Researcher: The target is the rhamnolipids biosynthesis 3-oxoacyl-[acyl-carrier-protein] reductase from Actinomycetes: MAESSLEEFSIQDWERVTQLCLTVPFFLTQALLPQLRAAASDEDPARVINIGSADGIKAPFLSTFPYPAAKAGLHHLTRQLGKVLGPEGIAVNAIAPGAFPSRRSAPVLAVHLDDFIAATPLRRIGRPDDIAGTVIYMASRAGAFLDGAVLSLDGGLVL

The starting design is an 86-residue minibinder: MSDEQAEILRSMGGVSFAIVYDPLIEHVAEETGVEDPEELIKYGVEYITDKVKEAKTPEELREVQREVMREAAKALGLEEEFDRLQ

The predicted pose of the binder on its target:
Amino acid sequence: MAESSLEEFSIQDWERVTQLCLTVPFFLTQALLPQLRAAASDEDPARVINIGSADGIKAPFLSTFPYPAAKAGLHHLTRQLGKVLGPEGIAVNAIAPGAFPSRRSAPVLAVHLDDFIAATPLRRIGRPDDIAGTVIYMASRAGAFLDGAVLSLDGGLVL
Amino acid sequence: MSDEQAEILRSMGGVSFAIVYDPLIEHVAEETGVEDPEELIKYGVEYITDKVKEAKTPEELREVQREVMREAAKALGLEEEFDRLQ
């Protein structure tokens, strides 16, 4: 995740972040339409699950400018694709995680862990089981009527 | 997840094809060193297509779904937890 001051944020980093976080998910959906349509079903639709961010819902403290913009765009694109593809038996949803331990977040958490805990109503960062269970739910029959949803999985961070 | 919860999920599930894009993109970028968006899309499609081609029965397709979801968990640093929940 690129971070730089407002004055010095490069167009190269801007374009890279927006490509990876917003553009690529759209074109992957487009390219995988044959596979999604083959798996499509009225009773149990094929699923696309995008990974958004709490940063796409509430402005972050970090100077990561293109990342929150692209993730907010991804949240709205999720809604549009759910609307367009739902009639074909394809559901499109997103998870918007808060602070979770990962390779990508490790540098941020090394500095800001206590800040995230303090800002999170549940007073902890996410655990592996929190997101794994959510993905399983969205992909299962229990999630079959979920379409166009952006699910905050953030312990209340964006509230 | 409790044993009871896992059994409920299995009893509710038919084979569902689910793709979790952000971890797929990260996996492809890490494995190939590719940063170009068009190539990331190409390799992502190849990865999914190859996994689907391996499945000849509904049960095998469920295993492909589990594998894809495990790769998603791995990219988020959650592989061990995902394996425990299976």
């Amino acid at each position: 995740m690129a971070e730089s001051s407002l004055e010095e944020f490069s167009i190269q980093d801007w374009e890279r972040v927006t490509q990876l976080c917003l553009t690529v998910p759209f074109f992957l959906t487009q390219a995988l339409l044959p596979q999604l349509r083959a798996a499509a079903s009225d009773e149990d639709p094929a699923r696309v699950i995008n990974i958004g961010s709490a940063d796409g819902i509430k402005a972050p403290f970090l100077s990561t400018f293109p990342y929150p913009a692209a993730k907010a765009g991804l949240h709205h694109l999720t809604r549009q694709l759910g609307k367009v593809l739902g009639p074909e038996g394809i559901a499109v949803n997103a998870i918007a995680p808060g602070a979770f331990p990962s390779r990508r977040s490790a540098p941020v958490l090394a500095v800001h862990l206590d800040d995230f805990i303090a800002a999170t109503p549940l007073r902890r960062i996410g655990r592996p089981d929190d997101i794994a269970g959510t993905v399983i739910y969205m992909a299962s029959r229990a999630g079959a009527f979920l379409d166009g949803a952006v699910l905050s999985l953030d312990g209340g961070l964006v509230l | 997840m409790s044993d009871e919860q896992a059994e409920i999920l299995r009893s509710m599930g038919g084979v569902s094809f689910a793709i979790v894009y952000d971890p797929l993109i990260e996996h492809v970028a890490e494995e190939t060193g590719v940063e170009d968006p068009e190539e990331l899309i190409k390799y992502g499609v190849e990865y999914i297509t190859d996994k689907v081609k391996e499945a000849k029965t509904p049960e095998e397709l469920r295993e492909v779904q589990r594998e894809v979801m495990r790769e998603a968990a791995k990219a988020l640093g959650l592989e061990e937890e995902f394996d425990r929940l299976q």

How does it sit?

Modeller: It has no reliably predicted position on the target. All structures and outcomes here are computed, with nothing measured experimentally.

Researcher: What about F17L in the binder's strand with L78I in its fifth helix? Neither old residue has a defined contact.

Modeller: Predicted affinity rises, and this mutant becomes the parent sequence. Leu17 lies against target Gln35 and Ala39 and pairs backbones with target Arg47, while Ile78 meets target Pro128, Ile131 and Ala132. Either change could be responsible.

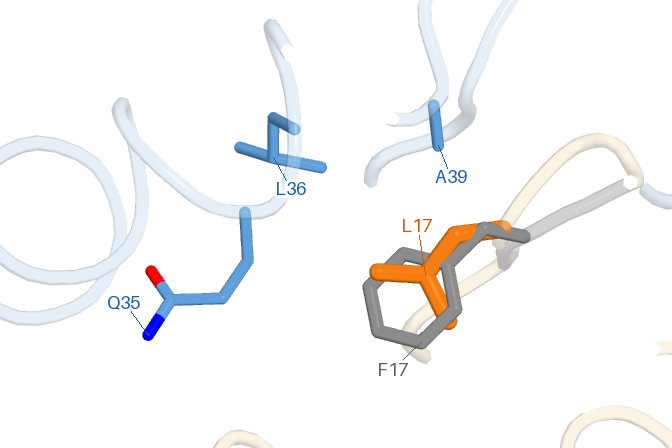
F17L beside target Gln35, Leu36 and Ala39, with the old side chain gray, the new orange and the target blue. Only one of the repeated predictions is pictured each time, with dashes for its possible hydrogen bonds; the text follows the consensus of the predictions, so the two can differ.

Researcher: And I41A? Ile41, in the third helix, rests on target Val24, Phe27 and Leu28.

Modeller: It is predicted to diminish binding sharply and is dropped. The binder no longer settles into a dependable position, probably because alanine is too small to cover that hydrophobic patch.

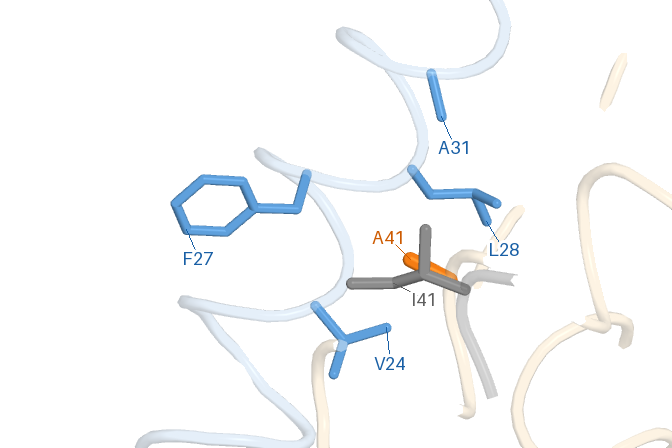
I41A with target Val24, Phe27, Leu28 and Ala31.

Researcher: Next is P23R with G44N. Pro23, in the second helix, touches target Ile51, and Gly44 grazes target Leu28.

Modeller: The pair underperforms in silico and is set aside. Asn44 packs against target Leu28, but Arg23 sits near target Arg104. Repulsion between the positive charges may contribute.

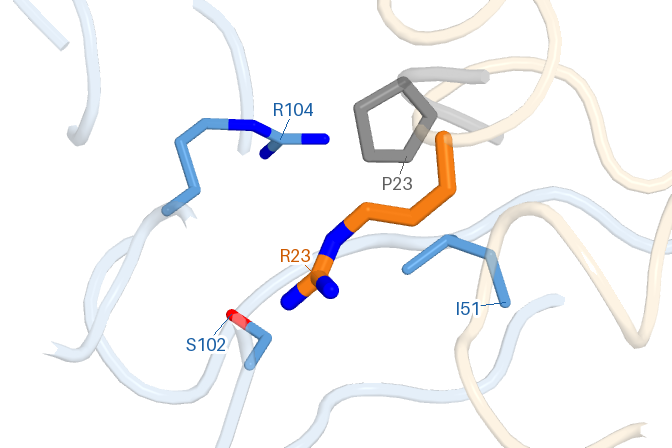
P23R with target Ile51, Ser102 and Arg104.

Researcher: How about D22Q with I41V? Asp22 contacts target Ile51, and Ile41 covers target Val24, Phe27 and Leu28.

Modeller: Together they are predicted to be helpful, and both are kept. Gln22 still touches target Ile51, and Val41 holds target Phe27 and Leu28. Valine apparently supplies enough bulk, and removing a charge beside a hydrophobic residue may help, though neither change is isolated.

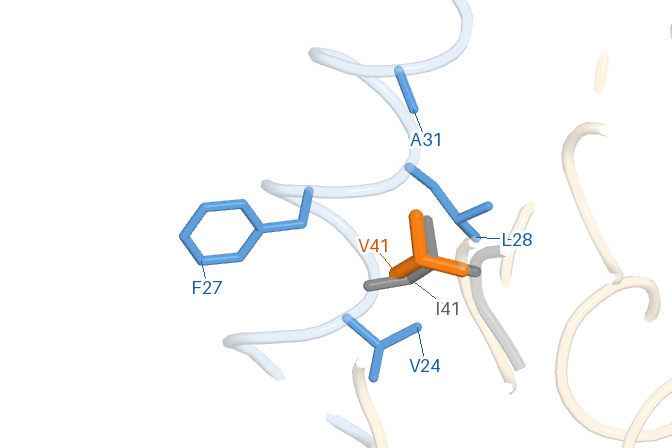
I41V with target Val24, Phe27, Leu28 and Ala31.

Researcher: What does Y21I do? Tyr21 touches target Pro25, Leu28, Thr29, Leu32 and Val48, hydrogen-bonds to Thr29 and pairs backbones with Ile49.

Modeller: It is predicted to boost binding and joins the parent sequence. Ile21 keeps the backbone pairing and target Pro25, Leu28 and Val48. Binder Leu17, Ile19 and Pro37 gain contacts, so a smaller side chain may let the surfaces fit more closely, outweighing the lost hydrogen bonds.

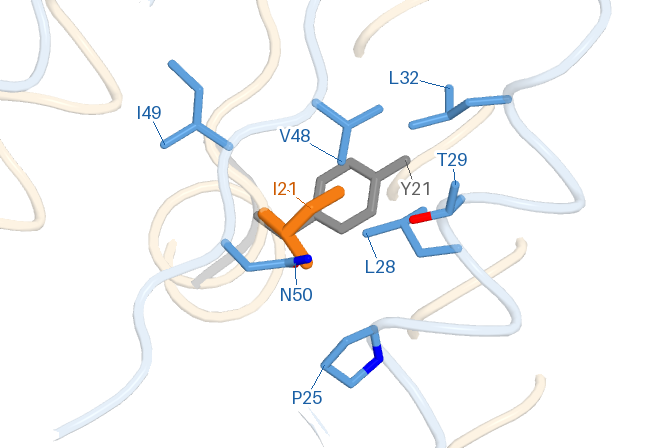
Y21I with target Pro25, Leu28, Thr29, Leu32 and Val48.

Researcher: And L40N? Leu40, in the third helix, leans on target Val24.

Modeller: Predicted affinity falls steeply, so Leu40 stays. Asn40 only brushes target Leu20 and Val24, and binder Ile25 loses target Leu28. A short, polar side chain seems poorly suited to this greasy surface.

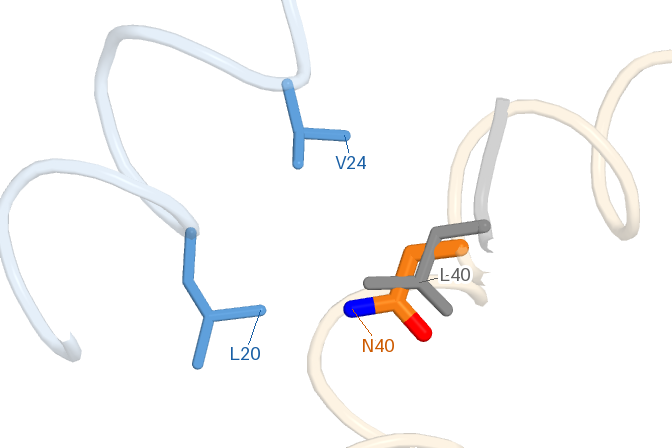
L40N with target Leu20 and Val24.

Researcher: Suppose V20I is combined with I21Y. Val20, in the strand, touches target Ile49 and Ile51, and Ile21 touches target Pro25, Leu28 and Val48.

Modeller: That mutant underperforms badly in silico and is discarded. Ile20 adds target Val135 and Tyr21 again hydrogen-bonds to target Thr29, but binder Leu17 and Pro37 lose their recently gained contacts. Tyrosine's bulk is a plausible cause, although Ile20 may share the blame.

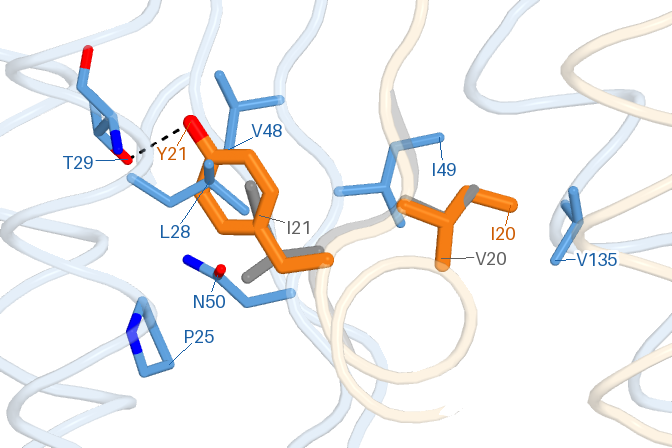
I21Y and V20I with target residues including Leu28, Thr29, Ile49 and Val135.

Researcher: What about L17I with I19R? Leu17 touches target Gln35, Leu36 and Ala39, and its strand neighbour Ile19 touches target Leu32.

Modeller: They are predicted to be very harmful, and neither is kept. Backbone pairing survives, but Ile17 retains only target Ala39 from that patch. Arg19 hydrogen-bonds to target Thr29 and Asn50 while lying among Leu28, Leu32 and Val48, where burying a charge is probably costly.

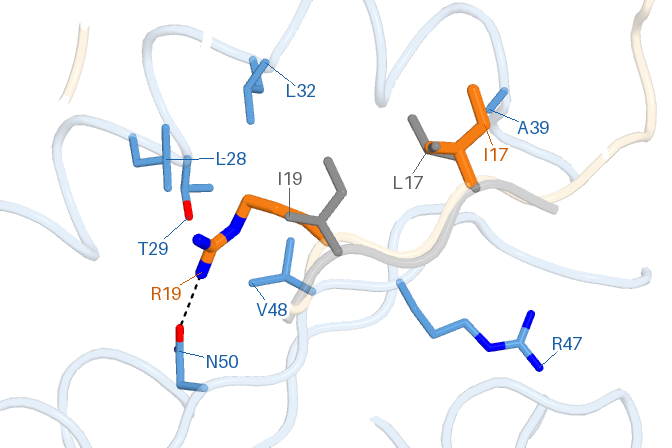
I19R and L17I with target residues including Leu28, Thr29, Leu32, Ala39 and Asn50.

Researcher: Then R10F with L24V? Arg10, in the first helix, skims target Ala38 and Ala40, and Leu24 rests on target Leu28.

Modeller: Predicted affinity falls, leaving the parent sequence as it is. Phe10 finds no lasting partner, Val24 still meets target Leu28, and binder Met1 loses target Gln35. These contacts don't settle the cause.

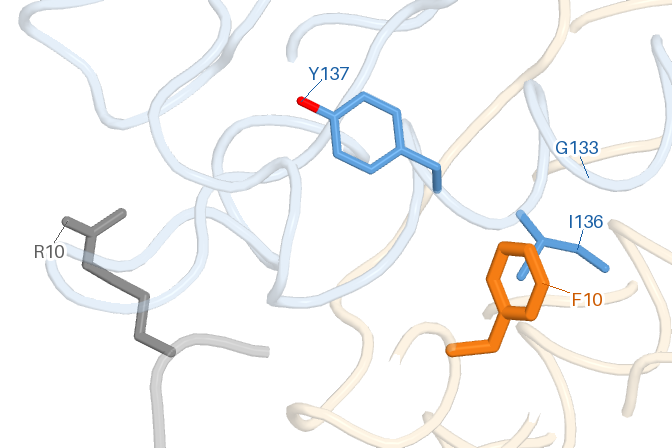
R10F with target Gly133, Ile136 and Tyr137, the old binder overlaid on the new pose.

Researcher: And E26V? Glu26, in the second helix, forms a salt bridge with target Arg104.

Modeller: It is predicted to be harmless but brings no gain, so Glu26 remains. Val26 makes no persistent contact, which suggests the bridge contributes little.

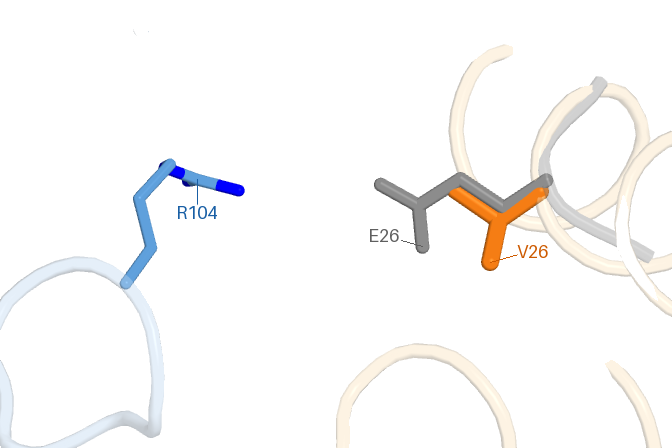
E26V with target Arg104.

Researcher: How does I25R with L40W fare? Ile25 covers target Val24, Pro25 and Leu28, and Leu40 touches target Val24.

Modeller: The combination is predicted to diminish binding greatly and is rejected. Both new residues contact target Leu20 and Val24, and Arg25 hydrogen-bonds to the target Leu20 backbone, but leaves Pro25 and Leu28. Lost hydrophobic packing, crowding by tryptophan, or both could explain it.

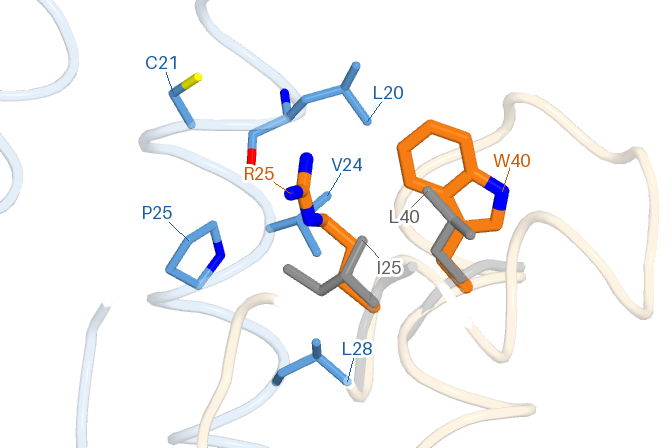
I25R and L40W with target Leu20, Cys21, Val24, Pro25 and Leu28.

Researcher: What about V20Y? Val20 sits against target Ile49 and Ile51.

Modeller: It outperforms the parent sequence in silico and replaces it. Tyr20 keeps both contacts, reaches target Val135 and hydrogen-bonds to its backbone. Binder Gln22 also gains a hydrogen bond to target Asn50. The longer side chain probably fills space that valine leaves open.

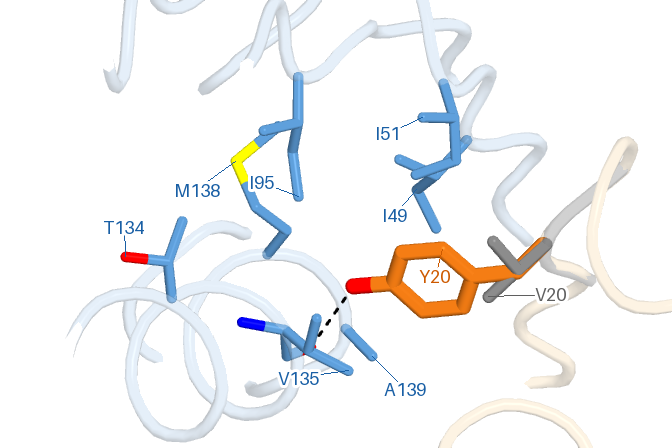
V20Y with target residues including Ile49, Ile51, Ile95 and Val135.

Researcher: And E63K? Glu63, in the fourth helix, has no regular contact with the target.

Modeller: Predicted affinity holds level, and the change is not adopted. Lys63 also stays clear, so reversing the charge here seems unimportant.

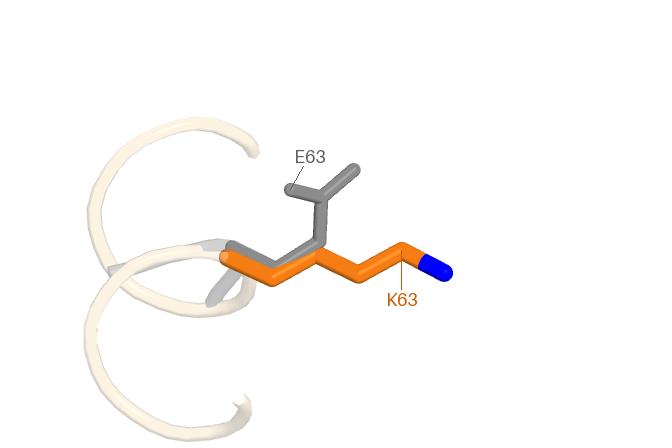
E63K, with no target residue near enough to draw.

Researcher: What of G14P in a loop with A29R in the second helix? Neither old residue touches the target consistently.

Modeller: They are predicted to be neutral and are left out. Pro14 makes no stable contact. Arg29 reaches target Leu20, while binder Glu30 loses its salt bridge to target Arg103, so gains and losses may cancel.

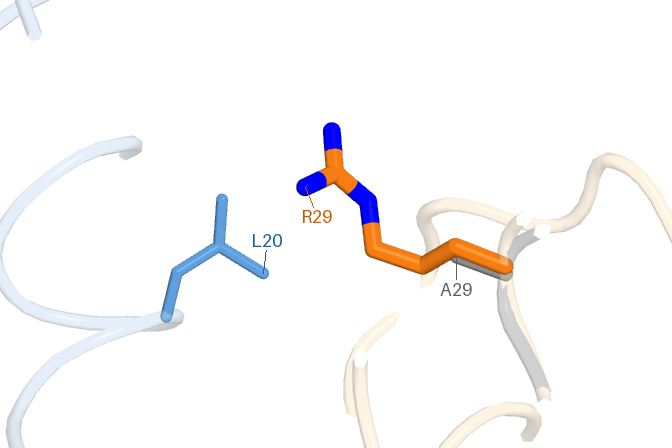
A29R with target Leu20.

Researcher: And M69L? Met69, in the fourth helix, touches target Val135 and Ala139.

Modeller: The mutant performs about equally in silico, so Met69 stays. Leu69 keeps only target Ala139, which is apparently enough here.

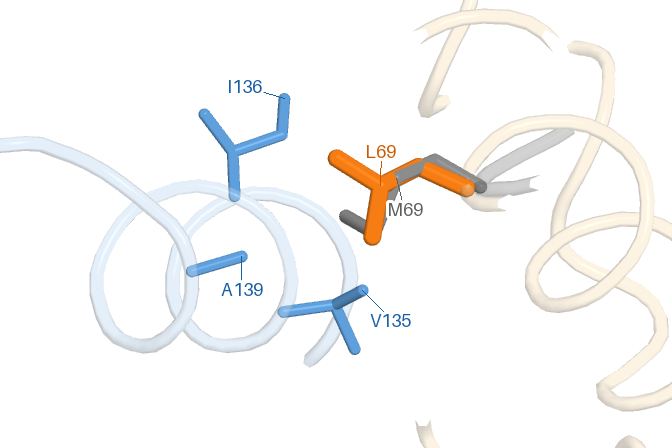
M69L with target Val135, Ile136 and Ala139.

Researcher: How about Y20L with A29R? Tyr20 touches target Ile49, Ile51 and Val135 and bonds to the Val135 backbone. Ala29 has no steady partner.

Modeller: Predicted affinity is essentially unchanged, and the parent sequence stands. Leu20 meets target Ile49 and Val135 without the hydrogen bond, and Arg29 touches target Leu20, close to the like charge of Arg104. This suggests that hydrophobic filling at binder position 20 matters more than tyrosine's hydroxyl.

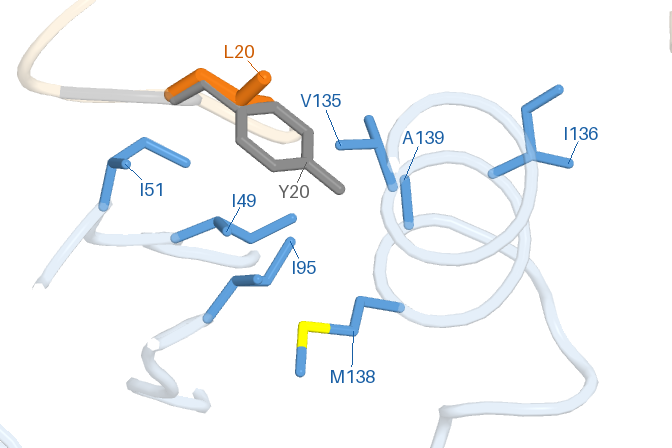
Y20L with target residues including Ile49, Ile51 and Val135.

Researcher: And Q86E? Gln86, at the binder's C-terminus, just brushes target Ile136.

Modeller: It is predicted to be strongly harmful and is dropped. Glu86 brushes the same residue, while distant contacts vanish, including binder Gln22's bond to target Asn50. The added negative charge may shift the binder, but the local contacts don't explain so large an effect.

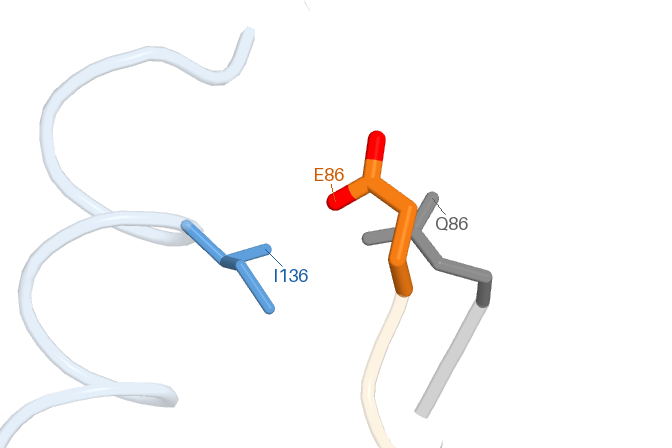
Q86E with target Ile136.

Researcher: What does P23L do? Pro23 rests on target Ile51.

Modeller: It underperforms in silico, so Pro23 is retained. Leu23 touches the same residue. As the mutant carrying Arg23 also fares worse, proline's rigidity may help shape the start of this helix.

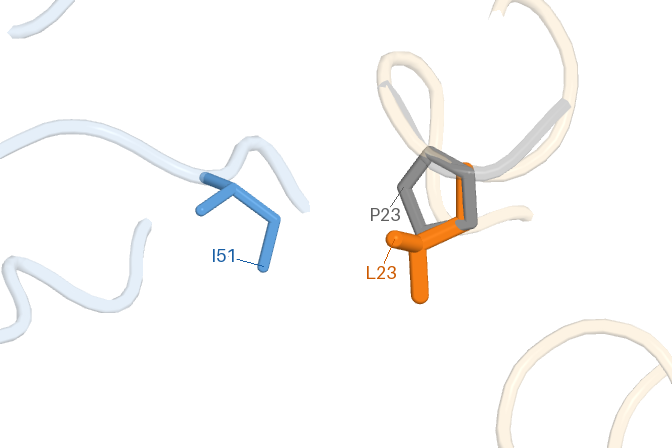
P23L with target Ile51.

Researcher: Which design is best overall?

Modeller: The one carrying F17L, V20Y, Y21I, D22Q, I41V and L78I. It far outperforms the start in silico and has a confidently predicted interface: MSDEQAEILRSMGGVSLAIYIQPLIEHVAEETGVEDPEELVKYGVEYITDKVKEAKTPEELREVQREVMREAAKALGIEEEFDRLQ

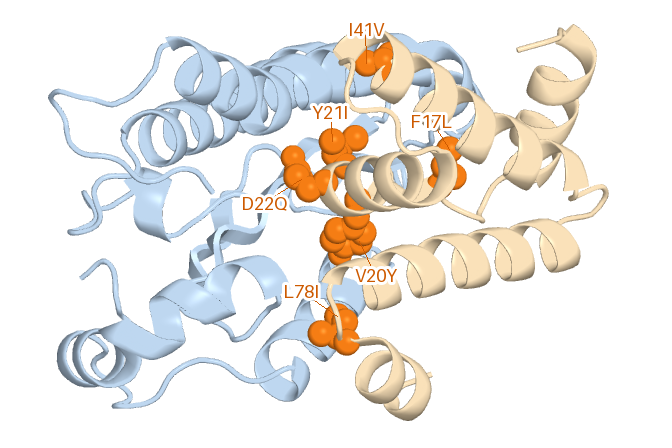
The final complex, with the target pale blue, the binder pale orange and the changed side chains as orange spheres.

Researcher: So what does this target want from a binder?

Modeller: The predictions favor a binder segment that pairs backbones with target Arg47 and Ile49, with hydrophobic side chains on both faces. That means Leu17, Ile19 and a compact Ile21 on one side, and tyrosine or leucine at 20 reaching target Val135 on the other, followed by Gln22 and Pro23. Binder Ile25, Leu40 and Val41 cover the target helix around Val24, Phe27 and Leu28, while Ile78 and Leu85 meet the helix around target Ala132.

The predictions disfavor alanine at binder position 41, asparagine at 40, tyrosine at 21, replacing Pro23, and glutamate at 86. Arginine at 19 or 25 also looks risky, though each appears only alongside another change. The salt bridges to target Arg103 and Arg104 seem dispensable, and extra hydrogen bonds are not predicted to make up for poorer hydrophobic fit.